User: What surface of the target does this binder cover? The target is a mobilization protein from Bacteroidales, possibly just one domain of it.

Target: MGFTLLGSNKLKAEREELQQRISALERQNEMLVQHIETMEQEHKEERTKFNEYIDKIQRYFPYVEKLLPLIDFCRNTLKFSERVIQELCKLKKVRLKGDFYSPEFNRKFHDESAAFSFEEDKNRKGHYHICVNDIPLVQWFRQKANEWRDGLGIASARQDKGLKI

Starting binder: MTITEKLRKARKQRKKNSKKLRALFGEIGSIFDSFVANPSSLSDEEIEEVSEALLELLSEVQRILENQDINLNQLKREYREAQRR

Computed backbone of the complex, before any changes:
């Protein structure tokens, strides 16, 4: 009688403790979800405000929306300094000396000196691209890649005159 | 690091970014509203300076928003992974 009653009370207390812990964990999880959702909503509101300014500003400065992707590429891919990017945004040529990374070839071309600019596309008004020495950046890197291959003698290796470009 | 610790760190960074974005939006609005109020009073050089300032500020806002998007997506993935345990 006493042993059974004592064991039953201990099991009841343990069950109640587990239920309280489950409830506390559920409340913690709800708070985590609410915090994440709040951060998402605040981010969405900030992005909406950014887009509203873009829409307003482009009515007076239509190239602004088109230059933002080029700025991102210069900053994050070419690793240009903010000062260089500021000069490029004036739509003037900026002479740079250094190493330039090509995503197409996954390679840096070392010890180069070239004039960089943002140029409006003649065939697509309001669209801009990056130029190097007055040719498109992609073409400039392809020329550098060909010069590198020619320096290694790959094009002359089997008397194959069609291995160029 | 636990999901609770990661969330606390993310919320702290979120507050820093929110303060910086509010300041940047304030600068953008101030410059743009002044320009729109009387654009004919500005020389061509002054108009170019307005354009360059706005683009620089918008570029910085873009950078912050892109980082926040990446960080939020990572936090959500880590939350889902923590729930499977």
């Amino acid at each position: 009688m006493g042993f059974t009653l004592l064991g039953s009370n201990k099991l009841k207390a343990e069950r109640e403790e587990l239920q309280q812990r489950i409830s506390a964990l559920e409340r913690q999880n709800e708070m985590l979800v609410q915090h994440i959702e709040t951060m998402e909503q605040e981010h969405k509101e900030e992005r909406t405000k950014f887009n509203e300014y873009i829409d307003k500003i482009q009515r007076y400065f239509p190239y602004v929306e088109k230059l933002l992707p080029l700025i991102d590429f210069c900053r994050n891919t070419l690793k240009f300094s903010e000062r260089v990017i500021q000069e490029l945004c004036k739509l003037k040529k900026v002479r740079l000396k250094g190493d330039f990374y090509s995503p197409e070839f996954n390679r840096k071309f070392h010890d180069e000196s070239a004039a960089f600019s943002f140029e409006e596309d003649k065939n697509r008004k309001g669209h801009y691209h990056i130029c190097v020495n007055d040719i498109p950046l992609v073409q400039w890197f392809r020329q550098k890649a060909n010069e590198w291959r020619d320096g290694l003698g790959i094009a002359s290796a089997r008397q194959d005159k069609g291995l160029k470009i | 690091m636990t999901i609770t610790e990661k969330l606390r760190k993310a919320r702290k960074q979120r507050k820093k970014n929110s303060k910086k974005l509010r300041a940047l939006f304030g600068e953008i609005g101030s410059i743009f509203d002044s320009f729109v109020a009387n654009p004919s009073s500005l020389s061509d050089e002054e108009i170019e300076e307005v354009s360059e300032a706005l683009l620089e500020l918008l570029s910085e806002v873009q950078r912050i928003l892109e980082n926040q998007d990446i960080n939020l997506n990572q936090l959500k993935r880590e939350y889902r992974e923590a729930q499977r345990r």

Advisor: The 85-residue minibinder lays two helices along a mostly helical surface, from the target's Asn29 past a charged stretch around Glu46 to a hydrophobic patch around Phe61 and Cys89. Every structure and binding effect here is computed, not measured.

Swaps are always in the binder, and three-letter names mean target residues unless I say otherwise. Each variant is compared with the template, the best design so far.

User: Assess whether glutamine 83 to methionine damages binding. The glutamine, near the binder's end, hydrogen-bonds to Asn29.

Advisor: It doesn't; predicted binding is stable. Methionine only grazes Asn29, so that bond seems dispensable. The template stays.

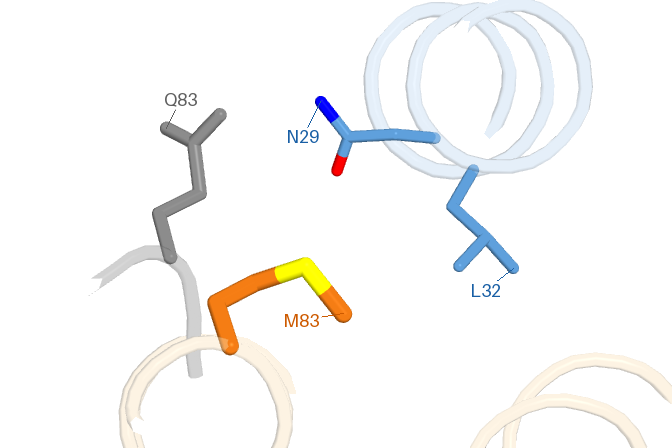
Glutamine 83 to methionine near Asn29 and Leu32, with the old side chain gray, the new one orange and target residues blue. Throughout, dashed lines are the polar contacts of just the one model drawn; the text follows the consensus of the predictions, so the two can differ.

User: Briefly: serine 51 to leucine with leucine 54 to phenylalanine? In the second helix, the serine touches Phe61 and hydrogen-bonds to Tyr63, while the leucine meets Ile57 and Phe61.

Advisor: Predicted binding improves, and this becomes the template. The new leucine gives up the hydrogen bond but packs against Phe61, Tyr63 and Leu91; the phenylalanine keeps its predecessor's partners. Fuller coverage of the hydrophobic patch probably helps, though neither swap can claim the credit alone.

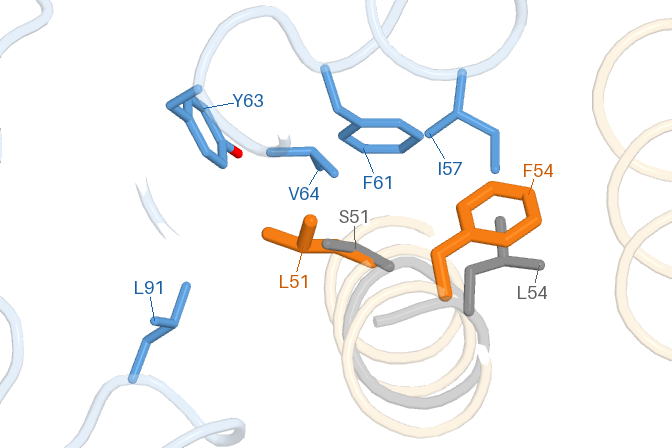
Serine 51 to leucine and leucine 54 to phenylalanine, with Ile57, Phe61, Tyr63 and Leu91.

User: Does leucine 65 to glutamate bind more tightly or more loosely? The leucine lies against His43, Glu46, Arg47 and Phe50.

Advisor: Far more loosely, in the prediction. Glutamate hydrogen-bonds to His43 and forms a salt bridge with Arg47, but it leaves Phe50, the pose shifts, and the binder's Arg14 loses its salt bridges to Glu42 and Glu46. Despite the charged surroundings, this spot apparently needs nonpolar packing.

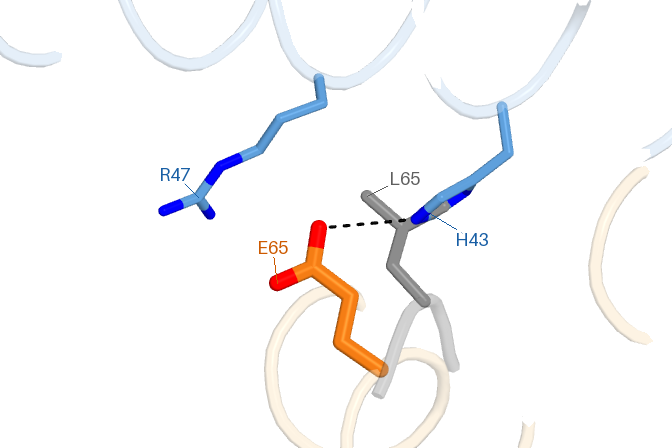
Leucine 65 to glutamate beside His43 and Arg47, with the old binder laid onto the new pose.

User: Assess whether phenylalanine 32 to leucine with phenylalanine 54 to tyrosine hurts. The former, in the first helix, touches Lys56, Ile57 and Tyr60; the latter, Ile57 and Phe61.

Advisor: It does; predicted binding suffers greatly. Leucine meets Tyr53 and Lys56 instead, and tyrosine keeps only Ile57. Its hydroxyl may sit poorly in the hydrophobic patch, but the swaps can't be separated here.

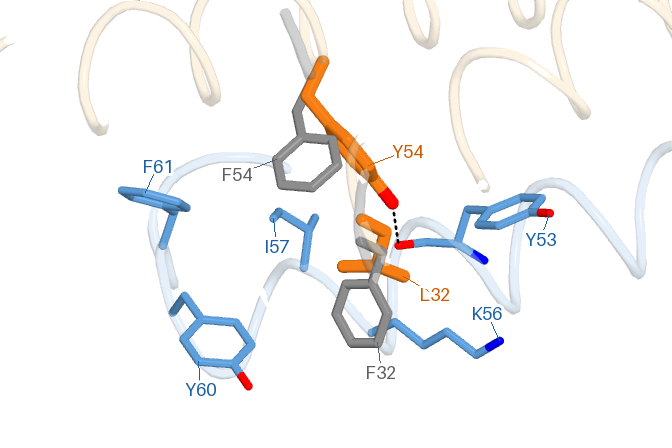
Phenylalanine 32 to leucine and phenylalanine 54 to tyrosine, with Tyr53, Lys56, Ile57, Tyr60 and Phe61.

User: Briefly: aspartate 69 to serine, where the aspartate just brushes His43?

Advisor: No real predicted effect. Serine is equally peripheral, and the template stays.

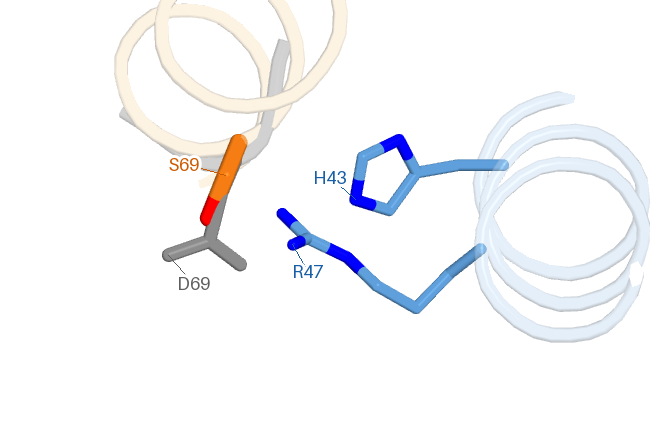
Aspartate 69 to serine near His43 and Arg47.

User: Valine 50 rests on Phe61. Is valine 50 to alanine tighter or looser?

Advisor: Neither; it is predicted to bind about as well. Alanine makes no steady contact, but other binder residues probably cover Phe61 well enough. Valine stays.

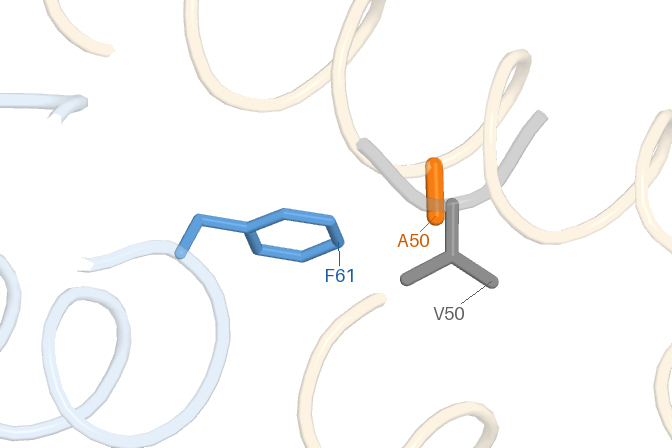
Valine 50 to alanine near Phe61.

User: Assess whether glutamate 52 to alanine damages binding. The glutamate lies against Lys90.

Advisor: It doesn't; predicted binding improves, and the swap joins the template. Alanine touches Cys89, while the binder's Leu55 gains Ile71 and its Ser59 hydrogen-bonds to Arg75. A small side chain may let the helix settle closer, though similar shifts accompany the neutral swap at 50, so they don't fully explain the gain.

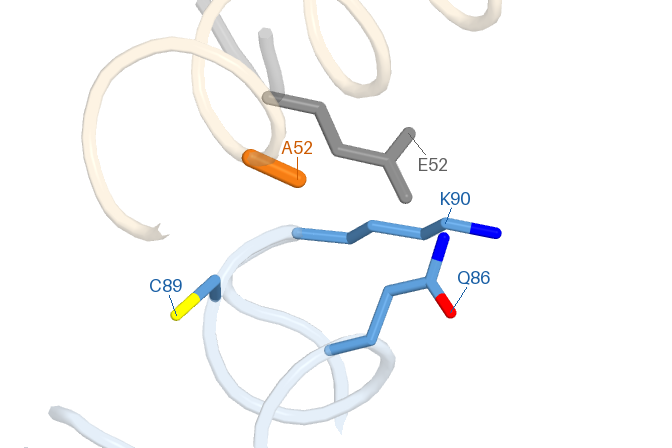
Glutamate 52 to alanine among Gln86, Cys89 and Lys90.

User: Briefly: phenylalanine 32 to valine with leucine 55 to glutamate? The ring meets Lys56, Ile57 and Tyr60, and the leucine sits among Val64, Leu67, Ile71 and Cys89.

Advisor: Predicted binding is far worse, with no reliable pose from which to read contacts. Burying a charge in that nonpolar pocket is a plausible cause, although both swaps could contribute.

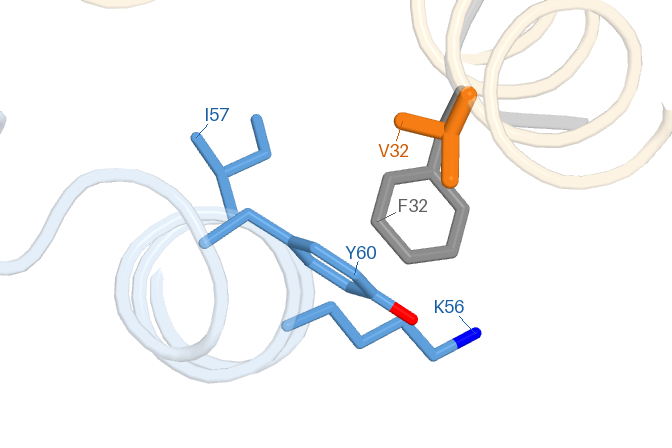
Phenylalanine 32 to valine near Lys56, Ile57 and Tyr60, with the variant laid onto the earlier design's pose.

User: Does phenylalanine 25 to leucine tighten or loosen binding? This first-helix ring contacts Lys49, Phe50 and Tyr53.

Advisor: Neither, by the prediction. Leucine loses Phe50 but holds Lys49 and Tyr53, and new hydrogen bonds from the binder's Arg11 to His35 and its Ser18 to Glu46 may compensate. The template keeps its ring.

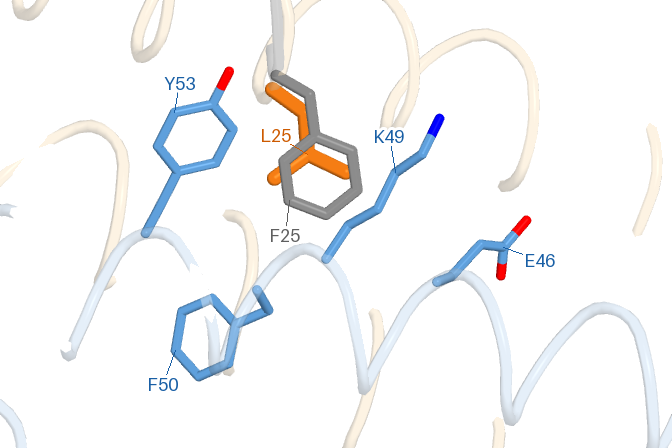
Phenylalanine 25 to leucine, with Glu46, Lys49, Phe50 and Tyr53.

User: Assess whether leucine 51 to lysine hurts, given the leucine's contacts with Phe61, Tyr63 and Leu91.

Advisor: It does; predicted binding suffers. Lysine retains only Phe61, and the binder's Glu48 loses its salt bridge to Lys92. A positive charge likely suits neither the hydrophobic patch nor the target's nearby lysines.

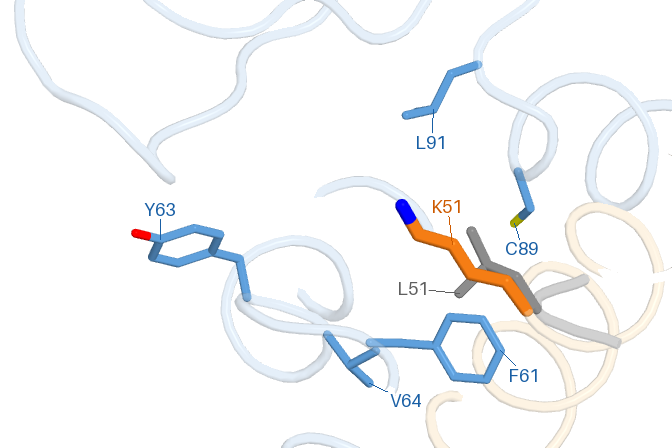
Leucine 51 to lysine, with Phe61, Tyr63 and Leu91.

User: Briefly: isoleucine 47 to histidine with phenylalanine 54 to isoleucine? Both old residues touch Phe61, and the ring also meets Ile57.

Advisor: Little predicted effect, so neither is kept. Histidine hardly reaches Phe61, and the new isoleucine touches only Ile57. Tyrosine at 54 also lost Phe61, so that loss alone probably doesn't explain its variant's drop.

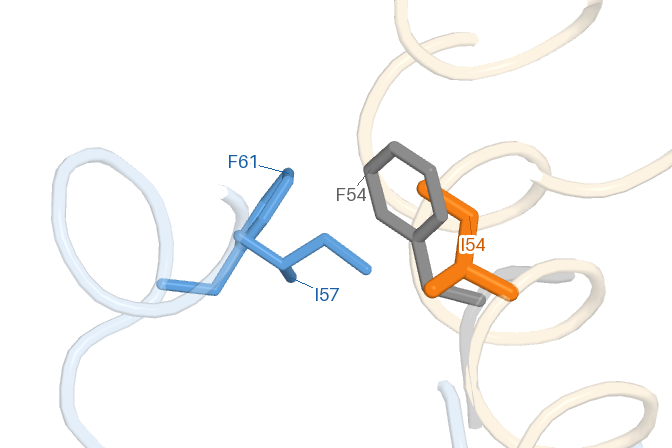
Phenylalanine 54 to isoleucine beside Ile57 and Phe61.

User: Is glutamate 66 to arginine tighter or looser? The glutamate only skims Arg47.

Advisor: It is expected to bind about as well, and isn't kept. Arginine forms a salt bridge with Asp72, but such pairs often gain little when they compete with water.

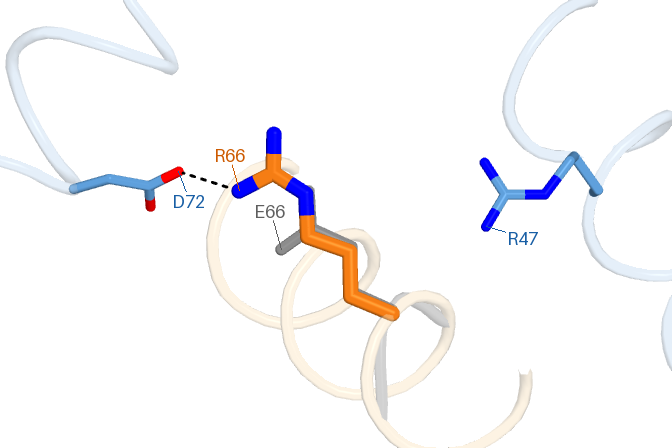
Glutamate 66 to arginine, with Arg47 and Asp72.

User: Assess whether arginine 11 to tryptophan with phenylalanine 32 to valine damages binding. The arginine lies on His35 and Met39, the ring on Lys56, Ile57 and Tyr60.

Advisor: It doesn't; predicted binding is stable, and the template stays. Tryptophan adds Thr38 to the arginine's partners, while valine meets Tyr53 and Ile57. Unless tryptophan masks a loss, valine is tolerated, which points to glutamate 55 as the earlier problem.

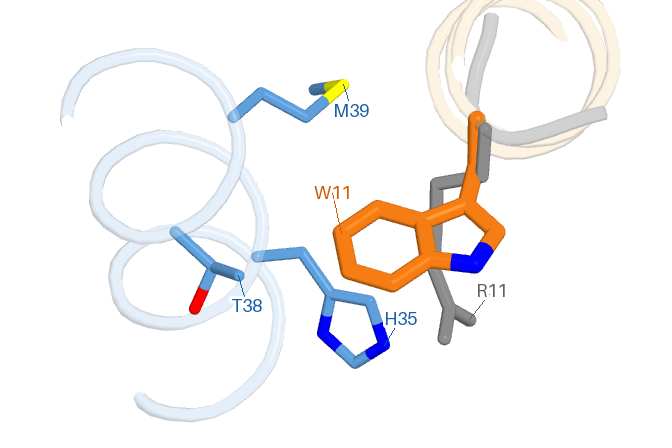
Arginine 11 to tryptophan against His35, Thr38 and Met39.

User: Briefly: isoleucine 47 to glutamine, at its contact with Phe61?

Advisor: No clear predicted effect. Like histidine, glutamine scarcely touches the ring, suggesting this contact matters little. Isoleucine stays.

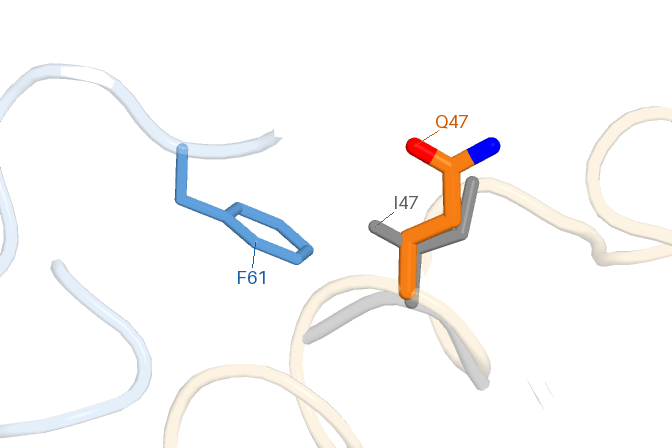
Isoleucine 47 to glutamine near Phe61.

User: Is phenylalanine 25 to leucine with glutamine 68 to methionine tighter or looser? The ring touches Lys49, Phe50 and Tyr53, and the glutamine hydrogen-bonds to His43 and Glu46.

Advisor: Neither, in the model, so the template stands. Leucine behaves as before, and methionine makes only glancing contact. The glutamine's hydrogen bonds appear expendable.

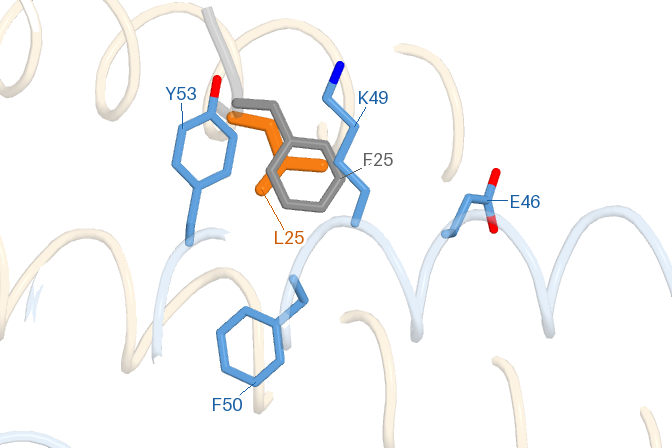
Phenylalanine 25 to leucine, with Glu46, Lys49, Phe50 and Tyr53.

User: Assess whether glutamate 56 to methionine hurts. The glutamate rests against Gln86.

Advisor: It doesn't; predicted binding improves, making this the template. Methionine keeps Gln86 and extends to Glu82 and Ile85. It probably helps by adding nonpolar packing on Ile85 and removing a negative charge near Glu82.

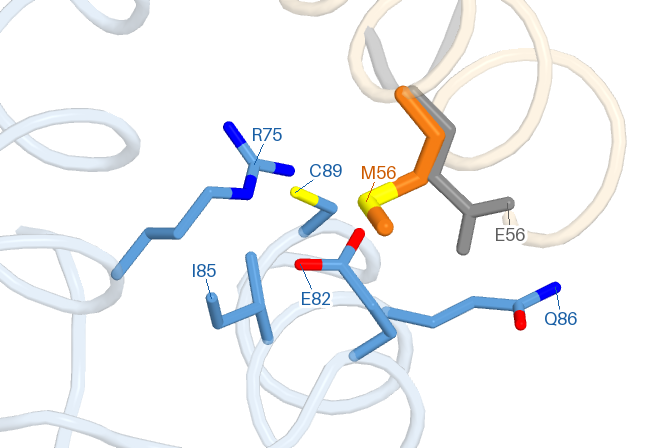
Glutamate 56 to methionine, with Glu82, Ile85 and Gln86.

User: Briefly: leucine 21 to isoleucine, where the leucine leans on Glu46?

Advisor: Essentially no predicted effect. The similar side chain makes the same contact, and leucine stays.

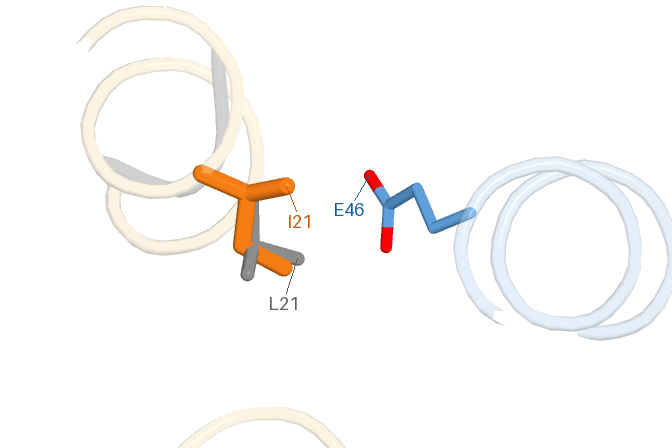
Leucine 21 to isoleucine beside Glu46.

User: Is aspartate 69 to histidine with leucine 75 to methionine tighter or looser? The aspartate brushes His43 and Arg47, and the leucine contacts Ile36.

Advisor: Predicted binding is about the same, so neither is kept. Histidine remains marginal, and methionine preserves the nonpolar contact with Ile36.

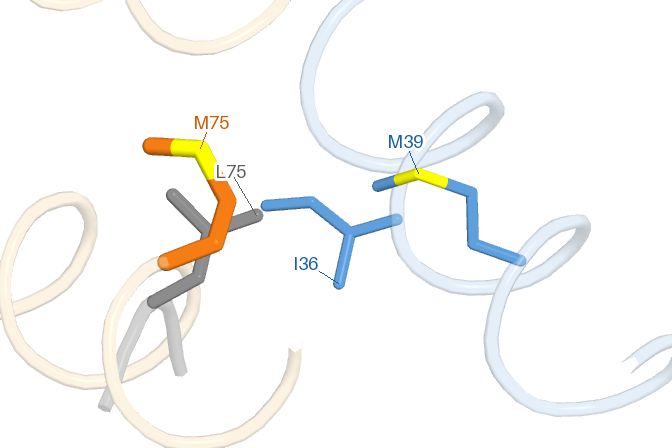
Leucine 75 to methionine near Ile36 and Met39.

User: Which design comes out best?

Advisor: The one combining serine 51 to leucine, glutamate 52 to alanine, leucine 54 to phenylalanine and glutamate 56 to methionine. It is predicted to bind far better than the start, with a confidently modelled interface.

Final binder: MTITEKLRKARKQRKKNSKKLRALFGEIGSIFDSFVANPSSLSDEEIEEVLAAFLMLLSEVQRILENQDINLNQLKREYREAQRR

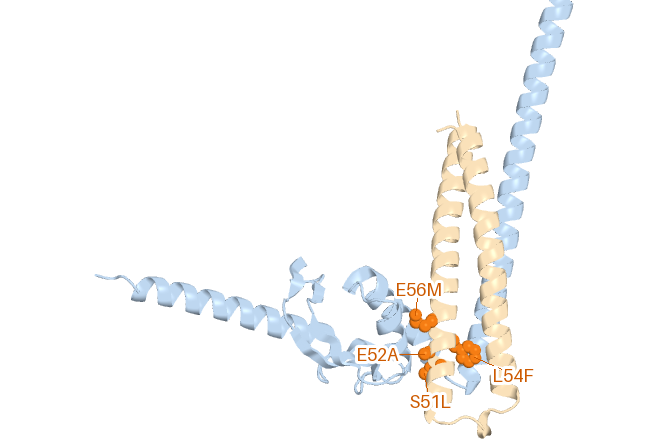
The final complex, with the target pale blue, the binder pale orange and side chains that differ from the start as orange spheres.

User: What does this target want from a binder?

Advisor: The predictions favor nonpolar packing along the binder's second helix: leucine at 51 against Phe61, Tyr63 and Leu91, leucine at 55 in the pocket by Val64 and Cys89, and leucine at 65 against Phe50. They also favor small alanine at 52, methionine at 56 reaching Ile85, and a hydrophobic residue at 54, not necessarily aromatic, on Ile57.

The first helix covers Tyr53 and Tyr60, but its rings at 25 and 32 can shrink in some variants without predicted cost. Positions 47, 50, 66, 68, 69 and 83 look permissive, and polar contacts gained or lost there change little. Avoid lysine at 51, glutamate at 65 and probably at 55, and the pairing of leucine 32 with tyrosine 54.